# Side-chain swaps in a minibinder against a DUF6922 protein

The target is a DUF6922 domain-containing protein from Flavobacteriaceae, possibly just one domain of it. The binder has 63 residues.

Target sequence: MKIVSLDLQSIPTVIFWDMDIKKISLNRDYKIIISRILMFTNKAYFDNNIKVLEKKFSVKKIISAVVESTDRISDEICSLLSQKYDITFNSKYSS

Starting binder: SLERALERFIAADEGLDEIIDEIERLLRPEEAVYASHMRYMSPKNRKRFARVMLRAAREEAAQ

Predicted starting complex, target first:
């Protein structure tokens, strides 16, 4: 999935399949929004999507969203985040 | 079509992985990640996700 902005109208509603989009707020729900965008990001769109996120959210907010996320963010995206921000995330999906 | 494959997926009780394979072949390349996640979702979440996809496909077709 490629995003062009954090305008909720521009983000595919399918990534929020389990919630009411009309009740989502960028300021209040930023952790959920960041987590879902990264869950639906692949390697090809990582650089684009992370730049869009960084325009609105501090790196601290992005890191906290990933750390606290219960969404299935791929190991590949977690690795790219670790490299970009020079941190180690625990594997969320290894047994 | 994607709409028909989604309708079959929502109605089916078995063979869901085979229908996900069909859905993946019908998706645009930028949407391929949707099928990847459908494979790991709980049965309840698979159906919820598929219903949202079907609504979006119907809205696009109506334009």
């Amino acid at each position: 999935m490629k995003i062009v902005s954090l305008d909720l109208q521009s983000i595919p509603t399918v990534i929020f399949w389990d919630m009411d989009i009309k009740k989502i707020s960028l300021n209040r729900d930023y952790k959920i929004i960041i987590s879902r965008i990264l869950m639906f990001t692949n390697k090809a769109y990582f650089d684009n999507n992370i730049k869009v996120l960084e325009k609105k959210f501090s790196v601290k907010k992005i890191i906290s969203a990933v750390v606290e996320s219960t969404d299935r963010i791929s190991d590949e995206i977690c690795s790219l985040l670790s490299q970009k921000y020079d941190i180690t995330f625990n594997s969320k999906y290894s047994s | 079509s994607l709409e028909r494959a989604l309708e079959r997926f929502i109605a089916a009780d078995e063979g869901l992985d085979e229908i996900i394979d069909e859905i993946e072949r019908l998706l645009r390349p930028e949407e391929a990640v949707y099928a990847s996640h459908m494979r790991y979702m709980s049965p309840k979440n698979r159906k919820r996700f598929a219903r949202v996809m079907l609504r979006a496909a119907r809205e696009e077709a109506a334009q």

The target's site includes V14, I15, M39, F40 and Y45 in helices, and M1, P12, W17, N42 and R72 in loops. Every structure and outcome here is computed, and none is measured. Each round tests swaps against the reference, the best design so far.

## Round 1: E30R

Problem: The starting binder has no reliable placement on the target, so its contacts are unknown. What follows from swapping E to R at position 30, in helix 3?

Solution: The variant is predicted to bind worse and is dropped. It also lacks a reliable placement, so contacts offer no explanation.

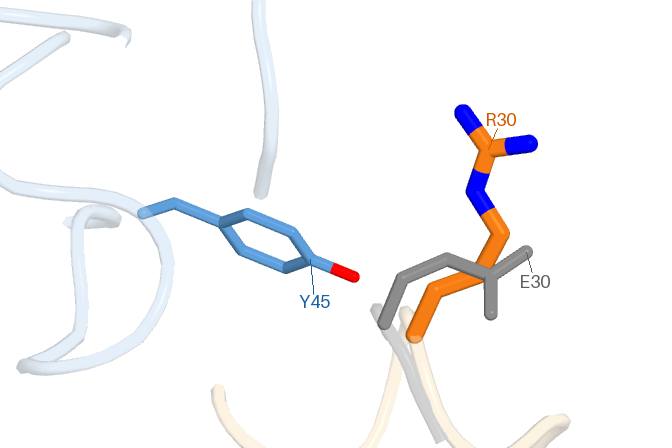
E30R near target Y45, with the old side chain gray, the new one orange and target residues blue. These views use one predicted model apiece and draw its polar contacts as dashes; the discussion ignores those that don't recur across predictions.

## Round 2: H37Q

Problem: Binder H37, also in helix 3, has no established contacts. What does H to Q at position 37 do?

Solution: The modelled interface improves greatly, and this becomes the reference. Q37 hydrogen-bonds to the backbone of target M39 and R72 and rests against M39 and F40. Its flexible amide probably reaches backbone groups that histidine's ring cannot.

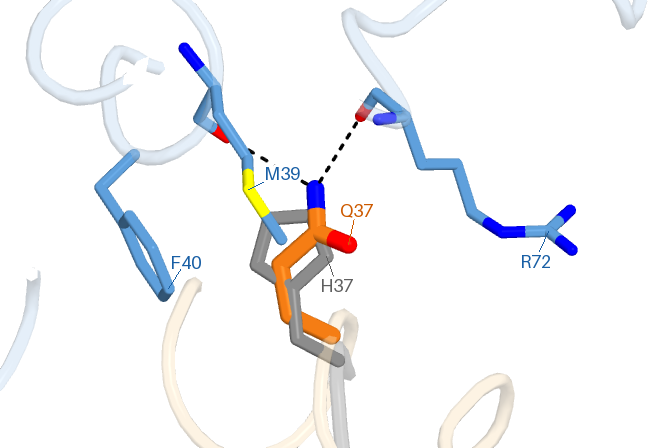
H37Q with target M39, F40 and R72.

## Round 3: V33M and N45F

Problem: Binder V33 lies against target F40, and binder N45, in helix 4, grazes target W17. How do V to M at position 33 and N to F at position 45 fare?

Solution: The pair is predicted to bind much more weakly and is discarded. M33 touches target F40 and N42, while F45 meets W17 and D18. Either larger side chain may crowd the interface.

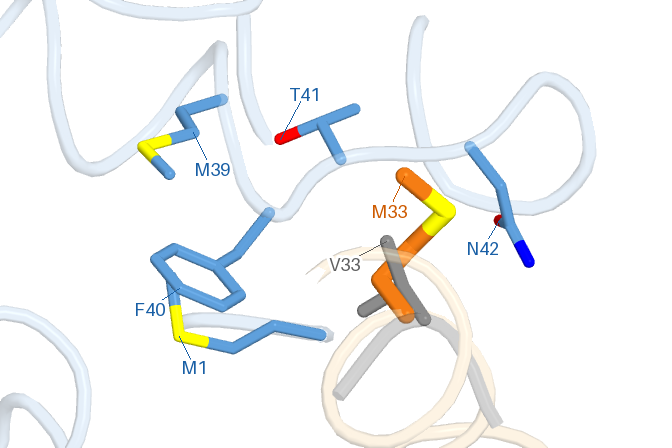
V33M with target M39, F40 and N42.

## Round 4: E30S and R48E

Problem: Binder E30 touches target Y45 and shares a backbone-to-backbone hydrogen bond with M1. Binder R48, in helix 4, contacts target W17 and D18. What about E to S at position 30 with R to E at position 48?

Solution: This design comes out ahead in the prediction, and both swaps are kept. S30 retains the same contacts, while E48 only brushes W17. The contacts do not explain the gain, and neither swap can be credited alone.

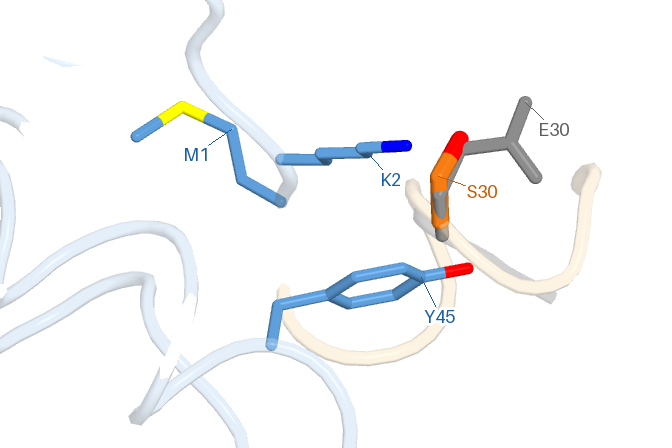
E30S with target M1, K2 and Y45.

## Round 5: Q37Y and Y40F

Problem: Binder Q37 hydrogen-bonds to the target backbone at M39 and R72, and binder Y40 leans on R72. What happens with Q to Y at position 37 and Y to F at position 40?

Solution: The modelled interface deteriorates sharply, so the reference stands. The binder can no longer be placed reliably. Losing the glutamine amide is a plausible cause, though the missing hydroxyl at position 40 could contribute.

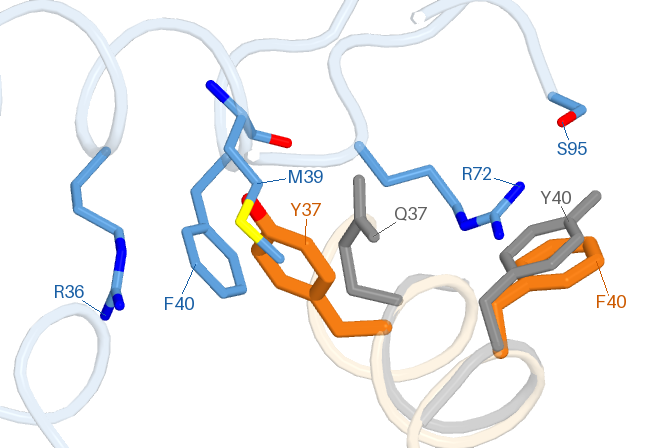
Q37Y and Y40F laid onto the reference pose, with target M39, F40 and R72.

## Round 6: P29Y

Problem: Binder P29, in helix 3, lightly touches target N42 and Y45. How does P to Y at position 29 compare?

Solution: The swap is predicted to be strongly deleterious and is left behind. No dependable pose emerges. Proline's rigidity may help shape the helix in this design.

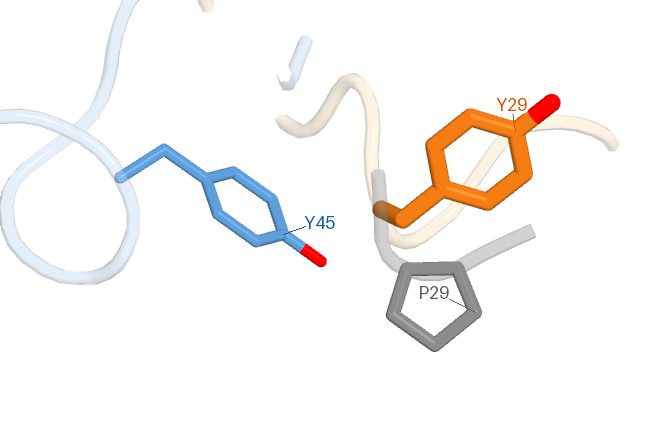
P29Y with target Y45.

## Round 7: Y34L and E48R

Problem: Binder Y34 sits against target V14 and F40, and binder E48 skims W17. What comes of Y to L at position 34 and E to R at position 48?

Solution: The variant comes out behind in the prediction, and neither swap stays. L34 contacts target M1, V14 and F40, and R48 regains W17 and D18. Leucine may fill this hydrophobic patch less well than a ring, but either swap could be responsible.

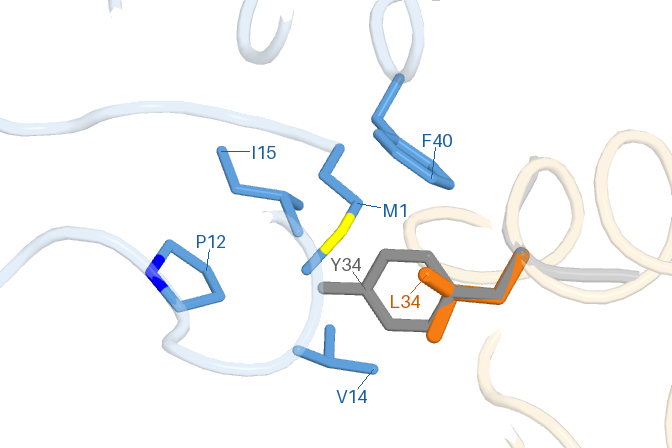
Y34L with target M1, V14 and F40.

## Round 8: V52A

Problem: Binder V52, in helix 4, contacts target V14 and W17. What is the effect of V to A at position 52?

Solution: The variant is predicted to bind more tightly and becomes the reference. A52 keeps the same partners. Alanine favors helices more than valine does, and its smaller size may let the surfaces settle closer.

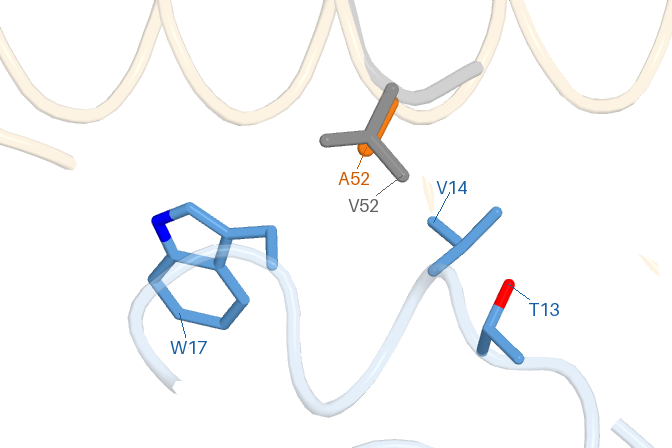
V52A with target T13, V14 and W17.

## Round 9: P29Y and N45V

Problem: Binder P29 now just grazes target N42, and binder N45 brushes W17. How do P to Y at position 29 and N to V at position 45 perform?

Solution: Together they are predicted to bind far worse, and the reference holds. Y29 reaches target A44 and Y45, and V45 rests on W17. These contacts do not account for the loss.

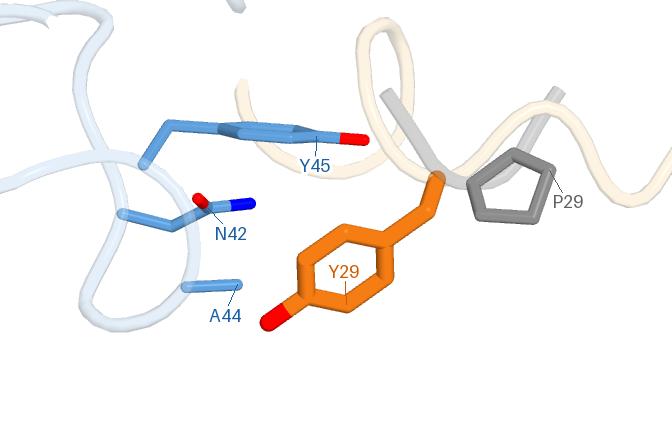
P29Y with target N42, A44 and Y45.

## Round 10: F49Y

Problem: Binder F49, in helix 4, nestles among target V14, W17 and F40. What does F to Y at position 49 bring?

Solution: The design falls far behind in the prediction and is dropped. Y49 touches the same residues, so the added hydroxyl probably fits poorly in this tight, nonpolar space.

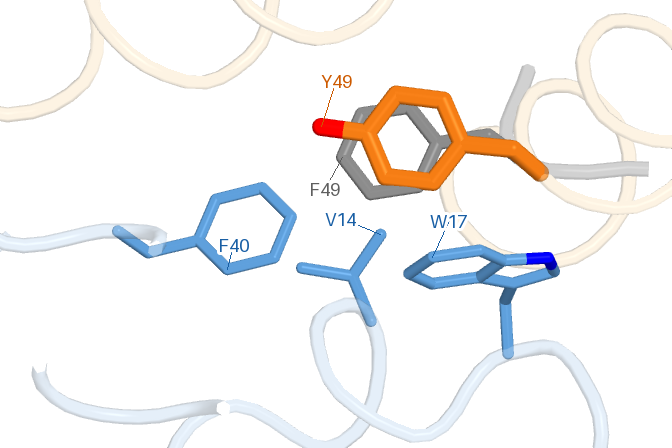
F49Y with target V14, W17 and F40.

## Round 11: M41D and E48R

Problem: Binder M41, in a loop, lies on target W17, which binder E48 only skims. What follows from M to D at position 41 and E to R at position 48?

Solution: Much weaker binding is predicted, and both swaps are discarded. The model finds no reliable pose. Aspartate is probably a poor replacement for methionine against tryptophan's ring, although R48 may share the blame.

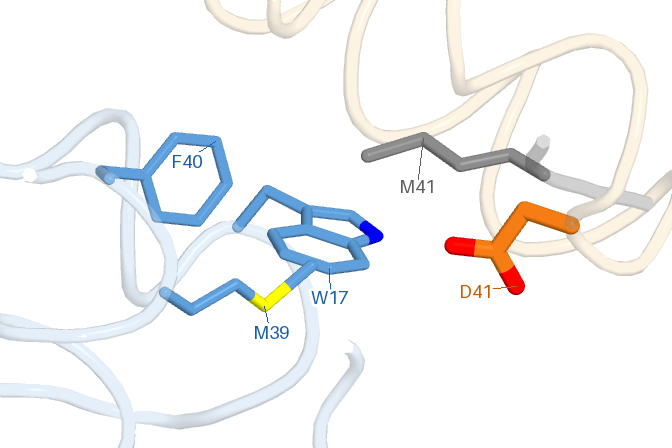
M41D laid onto the reference pose, with target W17, M39 and F40.

## Round 12: P29Y and A32R

Problem: Binder P29 grazes target N42, while binder A32, in helix 3, makes no lasting contact. What about P to Y at position 29 with A to R at position 32?

Solution: The pair is predicted to be roughly neutral, so the reference stays. Y29 meets target A44 and Y45, and R32 finds no steady partner. Tyrosine's effect here seems to depend on the surrounding sequence, in a way the contacts leave unexplained.

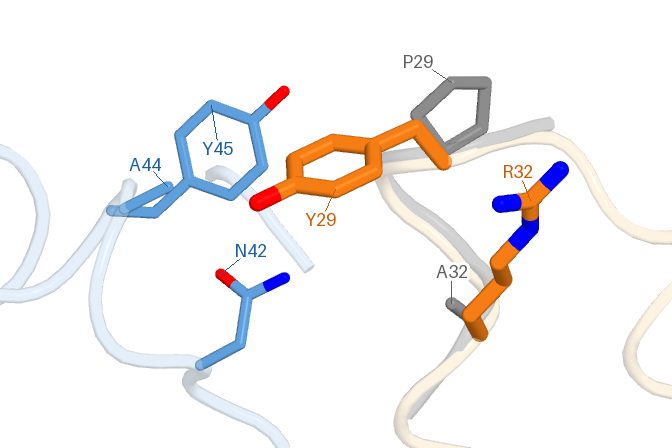
The P29Y and A32R variant with target N42, A44 and Y45.

## Round 13: Y34F and F49W

Problem: Binder Y34 and F49 both touch target V14 and F40, and F49 also meets W17. How do Y to F at position 34 and F to W at position 49 fare?

Solution: The modelled interface deteriorates severely, and neither swap is kept. The binder's placement becomes uncertain. Tryptophan's bulk or the lost tyrosine hydroxyl could be the cause.

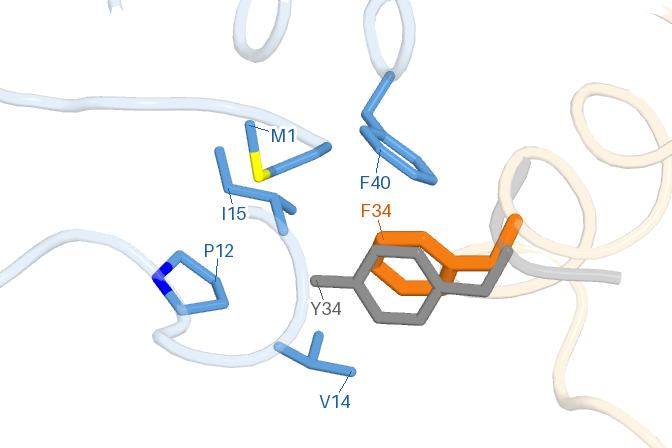
Y34F with target V14, I15 and F40.

## Round 14: A32R

Problem: Binder A32 has no steady partner on the target. What does A to R at position 32 do alone?

Solution: Predicted binding is about unchanged, and the reference remains. R32 makes no lasting contact either, which suggests that this position lies outside the interface.

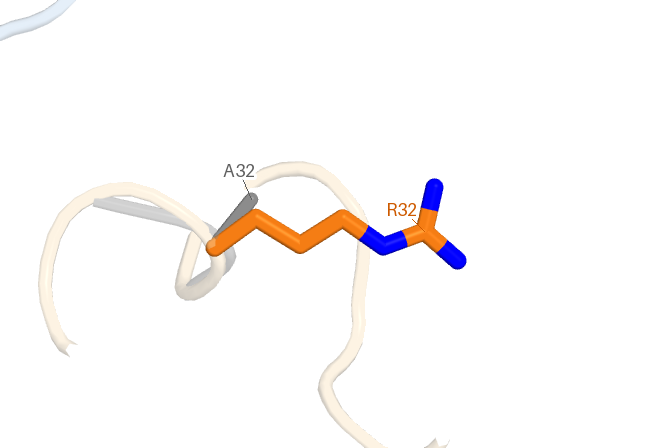
A32R, with no target residue close enough to be drawn.

## Round 15: F49W

Problem: Binder F49 contacts target V14, W17 and F40. How does F to W at position 49 fare alone?

Solution: The swap is predicted to be highly deleterious and is dropped. W49 keeps the same neighbors but, like tyrosine, is probably too large or too polar here. This swap alone could explain the loss in round 13.

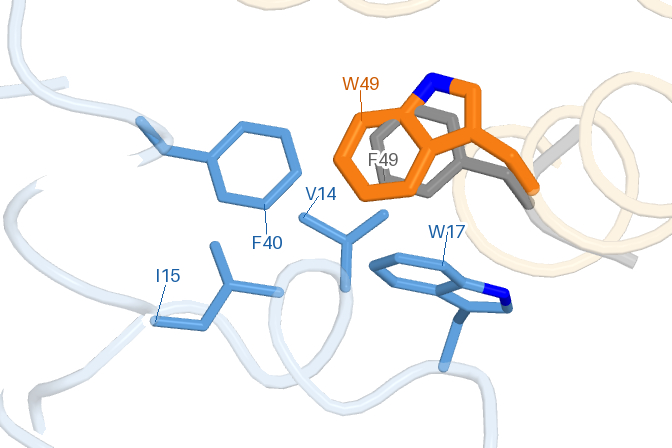
F49W with target V14, W17 and F40.

## Round 16: V33I and Y34I

Problem: Binder V33 touches target F40, and binder Y34 touches V14 and F40. What results from V to I at position 33 and Y to I at position 34?

Solution: The variant is predicted to bind far more weakly and is set aside. I33 still meets target F40, but I34 contacts only M1. Leaving V14 and F40 probably hurts, though the extra bulk at position 33 may also matter.

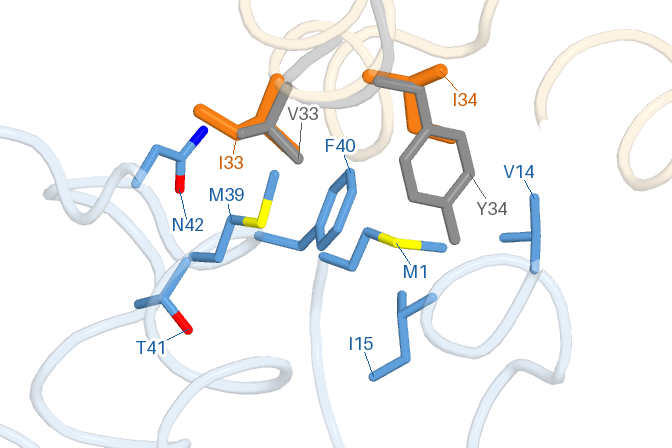
V33I and Y34I with target M1, V14 and F40.

## What this target wants from a binder

The best design overall is the reference from round 8, carrying E30S, H37Q, R48E and V52A. It has a confidently modelled interface and is predicted to bind far better than the start.

Final binder: SLERALERFIAADEGLDEIIDEIERLLRPSEAVYASQMRYMSPKNRKEFARAMLRAAREEAAQ

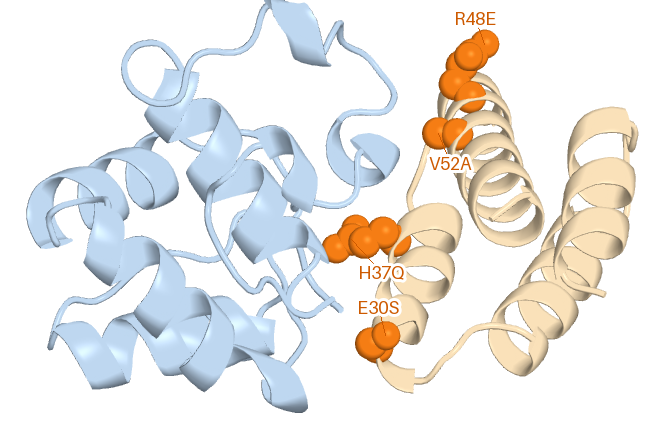
The final complex, with the target pale blue, the binder pale orange and side chains that differ from the start as orange spheres.

The predictions favor close-fitting, largely nonpolar cover for target V14, W17 and F40. On the binder, that means phenylalanine at 49 and a small alanine at 52, with M53 against target V14. They also favor keeping binder V33, Y34 and M41, although these were changed only alongside other swaps.

Glutamine at binder position 37 brings the largest predicted gain, hydrogen-bonding to the target backbone at M39 and R72, while binder Y40 lies against R72. Binder S30 bonds to target M1 through its backbone and touches Y45; serine there is favored as a pair with glutamate at 48.

The predictions argue against tyrosine or tryptophan at binder position 49. Less directly, they disfavor larger side chains at 33, aliphatic ones at 34, aspartate at 41 and hydrophobic replacements at 45. Tyrosine at 29 and arginine at 32 offer no predicted gain, and touching more target residues does not by itself improve the modelled interface.